The target is the beta-ketoacyl synthase N-terminal domain-containing protein from Burkholderia.

Target sequence: MTRARSLDYATDHALDCIDARESSTANHAELPADIRGGAKQADPAVWPVLDTVWRLYSEHRARLDPHLEHVGMIHYGSAFPKRAARQVIDDVARSGRVSPLTFIHANAGAALSICCTRFGFRGPTLNLTMAAADAGRFADIAAARWLERGDARYLFVVAAEFDANEGVTAKTTLYARAACVAD

Starting binder, a 71-residue minibinder: MTDEEFLAYIDEQMDSGILRSELVVGPDGEMKEYDLDKLSIQEQLAIEEERLKAVENNENVLFIPVSRRER

Every structure and every effect on binding described here was computed by a prediction model; none was measured in a laboratory.

Should Phe6 to Gln be considered a gain-of-binding variant? No, it is predicted to lose binding against the incumbent, which for now is the starting design. Phe6 sits on the binder's first helix and nestles against the target's Phe138, Ile141 and Ala142. The model finds no reliable placement for the Gln mutant, so its new contacts are unknown. A likely reason is that a polar side chain is a poor substitute for an aromatic ring among greasy neighbors. The incumbent stays.

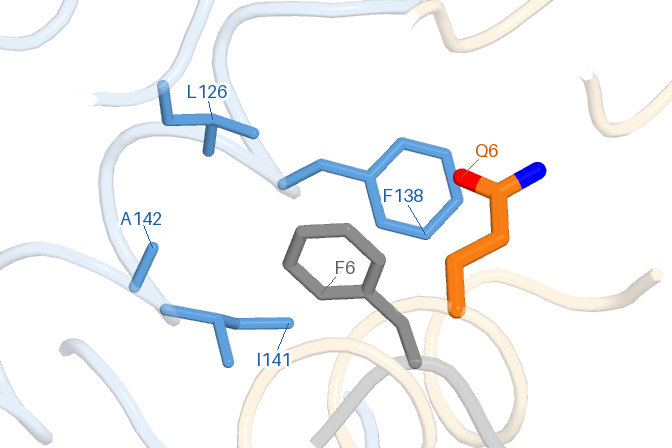
Phe6 to Gln, laid onto the incumbent's pose, with the old side chain in gray, the new one in orange and the target's Leu126, Phe138, Ile141 and Ala142 in blue. Throughout, dashed lines are the polar contacts of just the one model drawn; the text counts only contacts that most of the models share.

Is Leu7 to Arg something I'd regret ordering, binding-wise? Not really; predicted binding is about unchanged. Leu7, also on helix 1, touches the target's Tyr9, Ile141 and Arg145. The new Arg keeps the last two, drops Tyr9 and forms a salt bridge with the target's Glu148, but it also sits near Arg145, which carries the same charge. Perhaps the attraction and the repulsion roughly cancel. The swap is not carried forward.

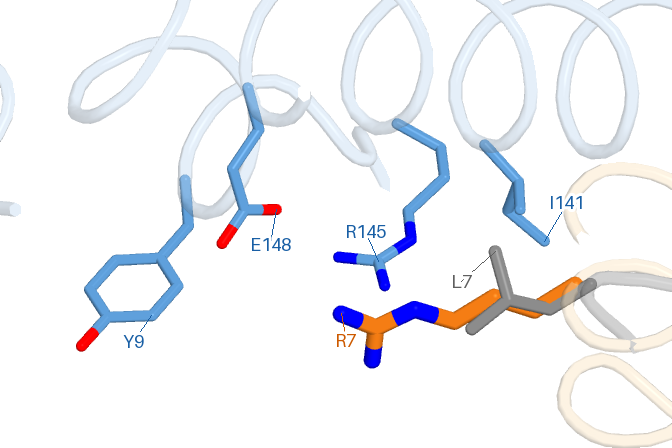
Leu7 to Arg, with the target's Tyr9, Ile141, Arg145 and Glu148.

Tighter or looser binding after Asp11 to Trp? Looser, by prediction. Asp11 is a helix 1 residue whose negative charge forms salt bridges with two target residues, Arg145 and Arg149. The mutant has no trustworthy modelled pose, so what Trp touches cannot be said. What is certain is that Trp has no charge to offer two arginines, and that probably accounts for the loss. The incumbent holds.

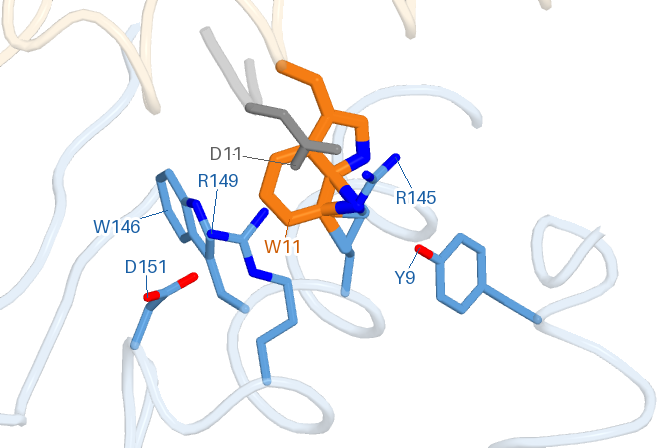
Asp11 to Trp, with the target's Tyr9, Arg145, Trp146, Arg149 and Asp151.

Should Phe6 to Asn be considered a gain-of-binding variant? No, it is expected to lose binding. The position is again the helix 1 residue set against the target's Phe138, Ile141 and Ala142, and again the model cannot settle on a pose for the mutant. Asn is both smaller than Phe and polar, so it probably gives up the greasy contact, much as Gln seems to. The swap is dropped.

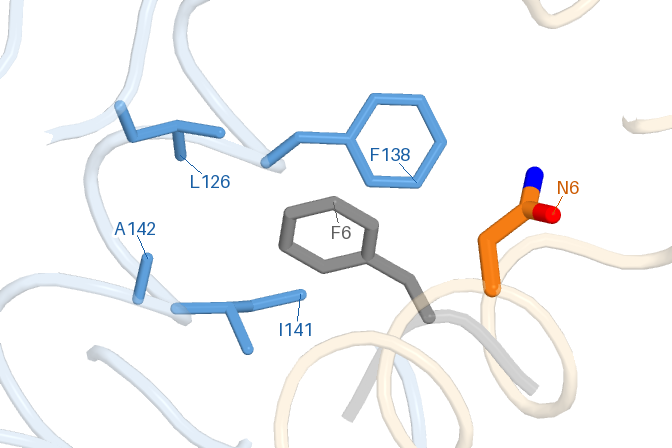
Phe6 to Asn, laid onto the incumbent's pose, with the target's Leu126, Phe138, Ile141 and Ala142.

Is Val55 to Leu something I'd regret ordering, binding-wise? Not really; the prediction is about level. Val55 lies on helix 2 and rests on the target's Phe80, and Leu does the same. Elsewhere in the binder, Arg51 picks up the target's Thr129 and Asn60 a hydrogen bond to Asp134, yet neither lifts the result. Val and Leu are both greasy and close in size, which may be why so little changes. The incumbent stays.

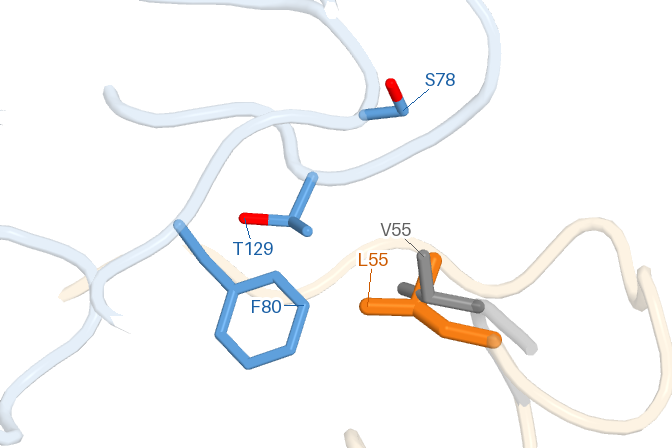
Val55 to Leu, with the target's Ser78, Phe80 and Thr129.

Tighter or looser binding after Asp11 to Ala? Looser, according to the model. This swap removes the charged group that pairs with the target's Arg145 and Arg149 and puts almost nothing in its place. The mutant's pose is too uncertain to read contacts from. Since Ala is small and Trp large, bulk alone is an unlikely culprit; the missing negative charge is the likelier one. The incumbent is kept.

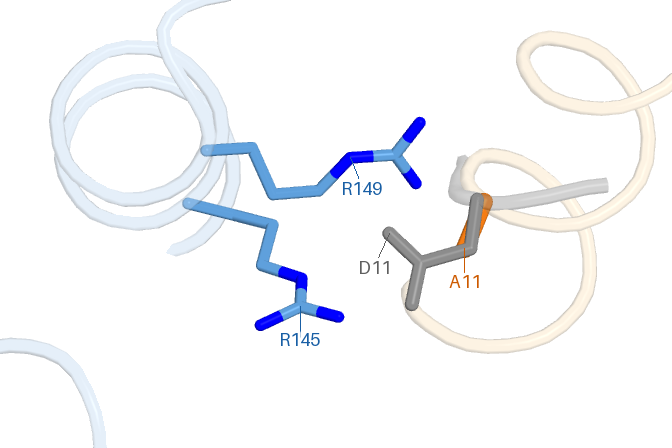
Asp11 to Ala, laid onto the incumbent's pose, with the target's Arg145 and Arg149.

Should Met31 to Lys be considered a gain-of-binding variant? Yes, it is predicted to gain binding, and it becomes the new incumbent. Met31 sits on the binder's second strand and has no lasting contact with the target, and neither does the Lys that replaces it. The only change listed at the interface is that the binder's Phe6 now also reaches the target's Leu128. The contacts do not explain how a swap at position 31 brings this about.

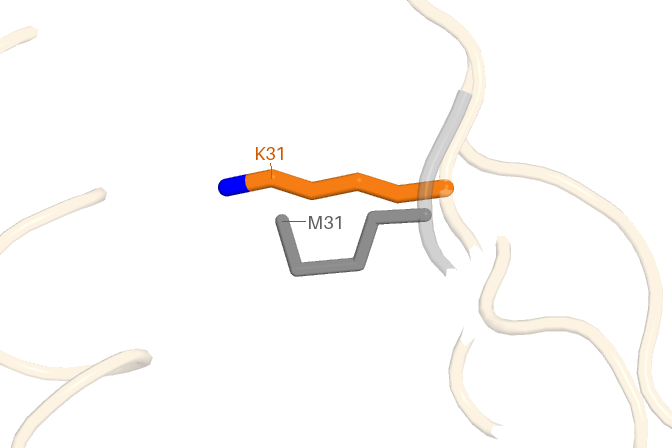
Met31 to Lys, with no target residue close enough to be drawn.

Is Glu48 to Lys something I'd regret ordering, binding-wise? Not really; predicted binding is about the same. Glu48, on helix 2, only grazes the target's Ala106, Asn107 and Ala108. Lys does more: it lies against Phe103 and Ala106 and hydrogen-bonds to Asn107. Meanwhile the binder's Leu45 loses its contact with the target's Val88, which may offset the gain. The swap is not kept.

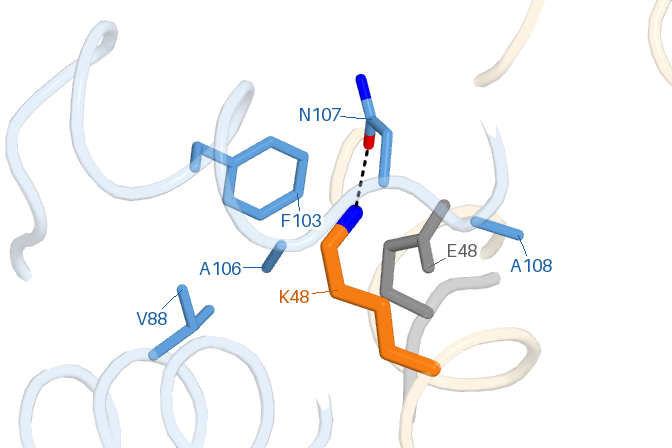
Glu48 to Lys, with the target's Val88, Phe103, Ala106, Asn107 and Ala108.

Tighter or looser binding after Gly17 to Asp? Tighter, in the prediction, and the mutant takes over as incumbent. Gly17 is in a loop just past helix 1 and makes no steady contact with the target; Asp makes none either. The binder's Glu4 gains a contact with the target's Leu7, but nothing in the contacts links that to position 17, so the cause stays open.

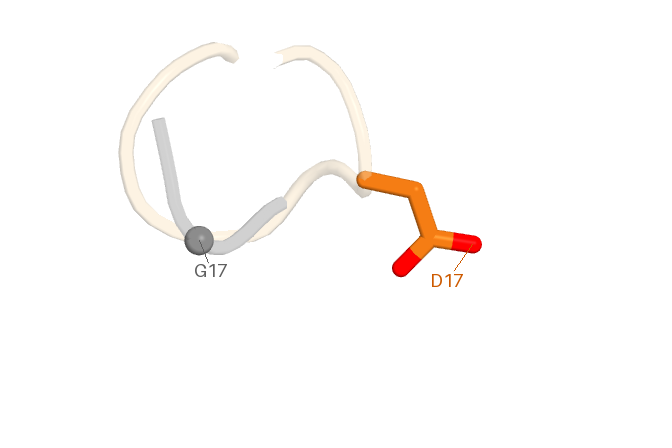
Gly17 to Asp, with the old binder laid onto the new pose and no target residue close enough to be drawn.

Should Asp11 to Leu be considered a gain-of-binding variant? No, it is predicted to lose binding, and by a large margin. The salt bridges to the target's Arg145 and Arg149 are again at stake, and again no dependable pose emerges for the mutant. Leu is close to Asp in size but greasy and uncharged, so the inference from Trp and Ala holds: this spot seems to need a negative charge. The incumbent is unchanged.

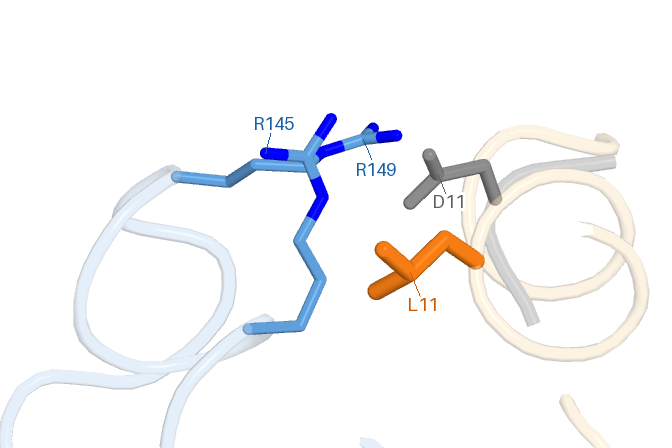
Asp11 to Leu, laid onto the incumbent's pose, with the target's Arg145 and Arg149.

Is Leu62 to Tyr something I'd regret ordering, binding-wise? No, it improves predicted binding and is carried forward. Leu62 is on the binder's third strand, against the target's Met130. Tyr keeps that contact and adds the target's Phe138. A larger, aromatic side chain plausibly suits a neighborhood that offers both a greasy Met and another aromatic ring.

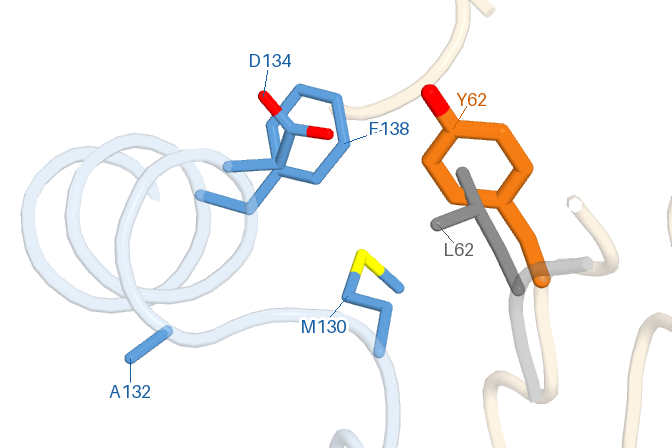
Leu62 to Tyr, with the target's Met130, Ala132, Asp134 and Phe138.

Tighter or looser binding after Ile10 to Leu? Neither, really; the model rates the two about equal. Ile10, on helix 1, touches the target's Leu126 and Trp146. Leu keeps Trp146 and exchanges Leu126 for Ala142. The two side chains have the same atoms in a different arrangement, so one greasy contact probably just replaces another. The incumbent stays.

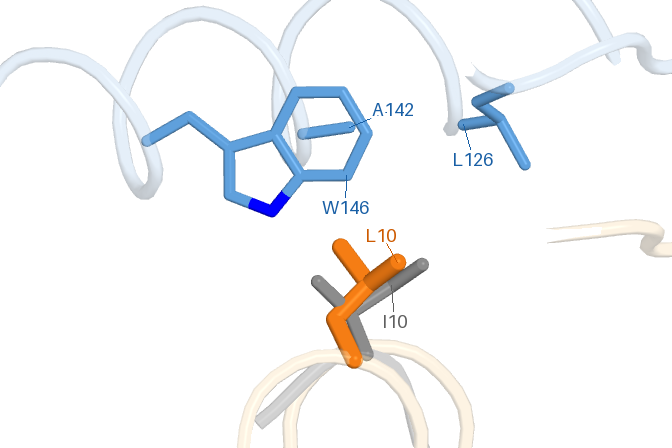
Ile10 to Leu, with the target's Leu126, Ala142 and Trp146.

Should Thr2 to Tyr be considered a gain-of-binding variant? No, it is predicted to lose binding, and heavily. Thr2, in the loop before helix 1, brushes the target's Phe138, and Tyr manages no more than that. Elsewhere, the binder's Glu48 loses its contact with the target's Asn107 and its hydrogen bond to the backbone of Ala108. That loss points the right way, but the contacts do not show why a swap at position 2 causes it. The swap is discarded.

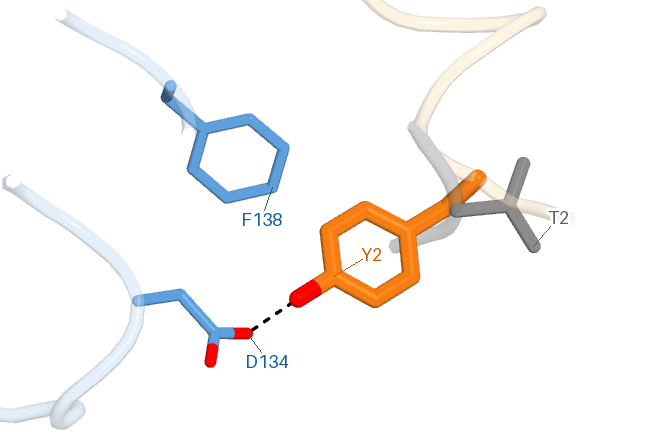
Thr2 to Tyr, with the target's Asp134 and Phe138.

Is Pro65 to Lys something I'd regret ordering, binding-wise? No, predicted binding improves by a large margin, and this is the new incumbent. Pro65, on strand 3, lies against the target's Asn127 and shares a backbone-to-backbone hydrogen bond with it. Lys keeps that bond and adds one to Asn107. The binder's Ile41, Leu45 and Glu48 also gain contacts, with the target's Pro100, Ile89 and Phe103 respectively. Possibly an open side chain simply reaches more of the target than proline's compact ring.

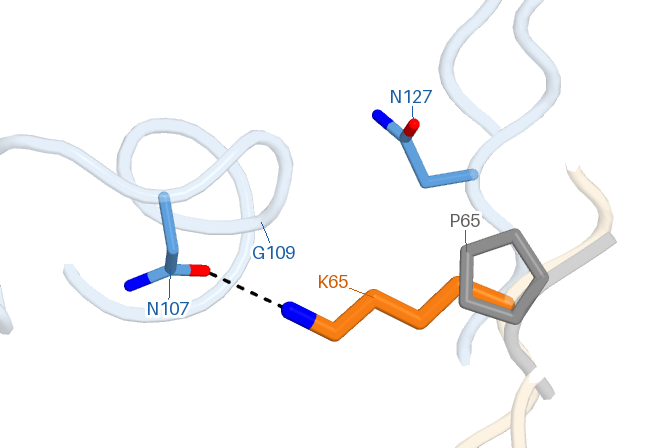
Pro65 to Lys, with the target's Asn107, Gly109 and Asn127.

Tighter or looser binding after Lys65 to Leu? Neither, really; the prediction is about level. Leu keeps the backbone bond to the target's Asn127, loses the hydrogen bond to Asn107, and rests on Ala108 and Asn127 instead. Contacts made by the binder's Met1, Leu45 and Glu48 also drop out. As Leu does about as well, the bond to Asn107 is probably not essential, and greasy contact may serve in its place. Lys65 stays.

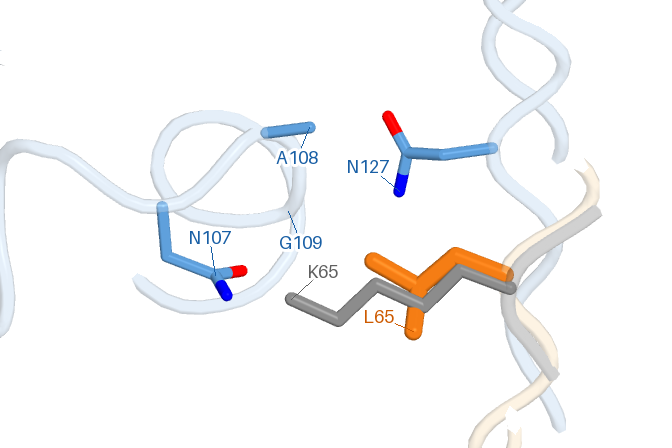
Lys65 to Leu, with the target's Asn107, Ala108, Gly109 and Asn127.

The best design overall is therefore the incumbent with Lys31, Asp17, Tyr62 and Lys65, predicted to bind far better than the start: MTDEEFLAYIDEQMDSDILRSELVVGPDGEKKEYDLDKLSIQEQLAIEEERLKAVENNENVYFIKVSRRER

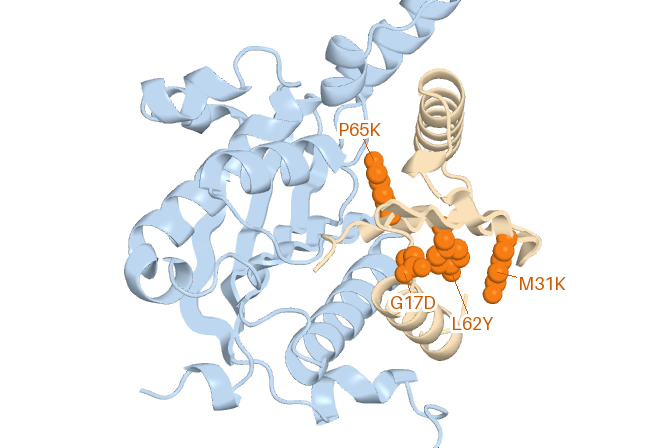
The whole final complex, with the target in pale blue, the binder in pale orange and the side chains that differ from the start as orange spheres.

What does this target want from a binder? The predictions favor a first helix that is greasy on one part and acidic on another. Position 6 wants a large aromatic side chain against the target's Leu128, Phe138, Ile141 and Ala142, and polar Gln or Asn should be avoided. Position 10 wants a greasy side chain, Ile or Leu alike. Position 11 wants a negative charge for Arg145 and Arg149; Trp, Ala and Leu all fail there in the model. Asp3, Asp15 and Glu56 make similar salt bridges with the target's Arg137, Arg149 and Arg86, though no swap tests them. Position 7 is more forgiving, taking Leu or Arg.

On helix 2, Leu45, Leu52 and Val55 supply greasy contacts to a patch that includes the target's Phe80, Ile89 and Phe103; only position 55 is tested, and it accepts Leu as well. On strand 3, position 62 favors Tyr over Leu, and position 65 favors Lys or Leu over Pro, alongside backbone bonding to the target's strand. Tyr at position 2 is best avoided. The gains from Lys31 and Asp17 are worth keeping, but as neither touches the target, they offer no contact rule to copy.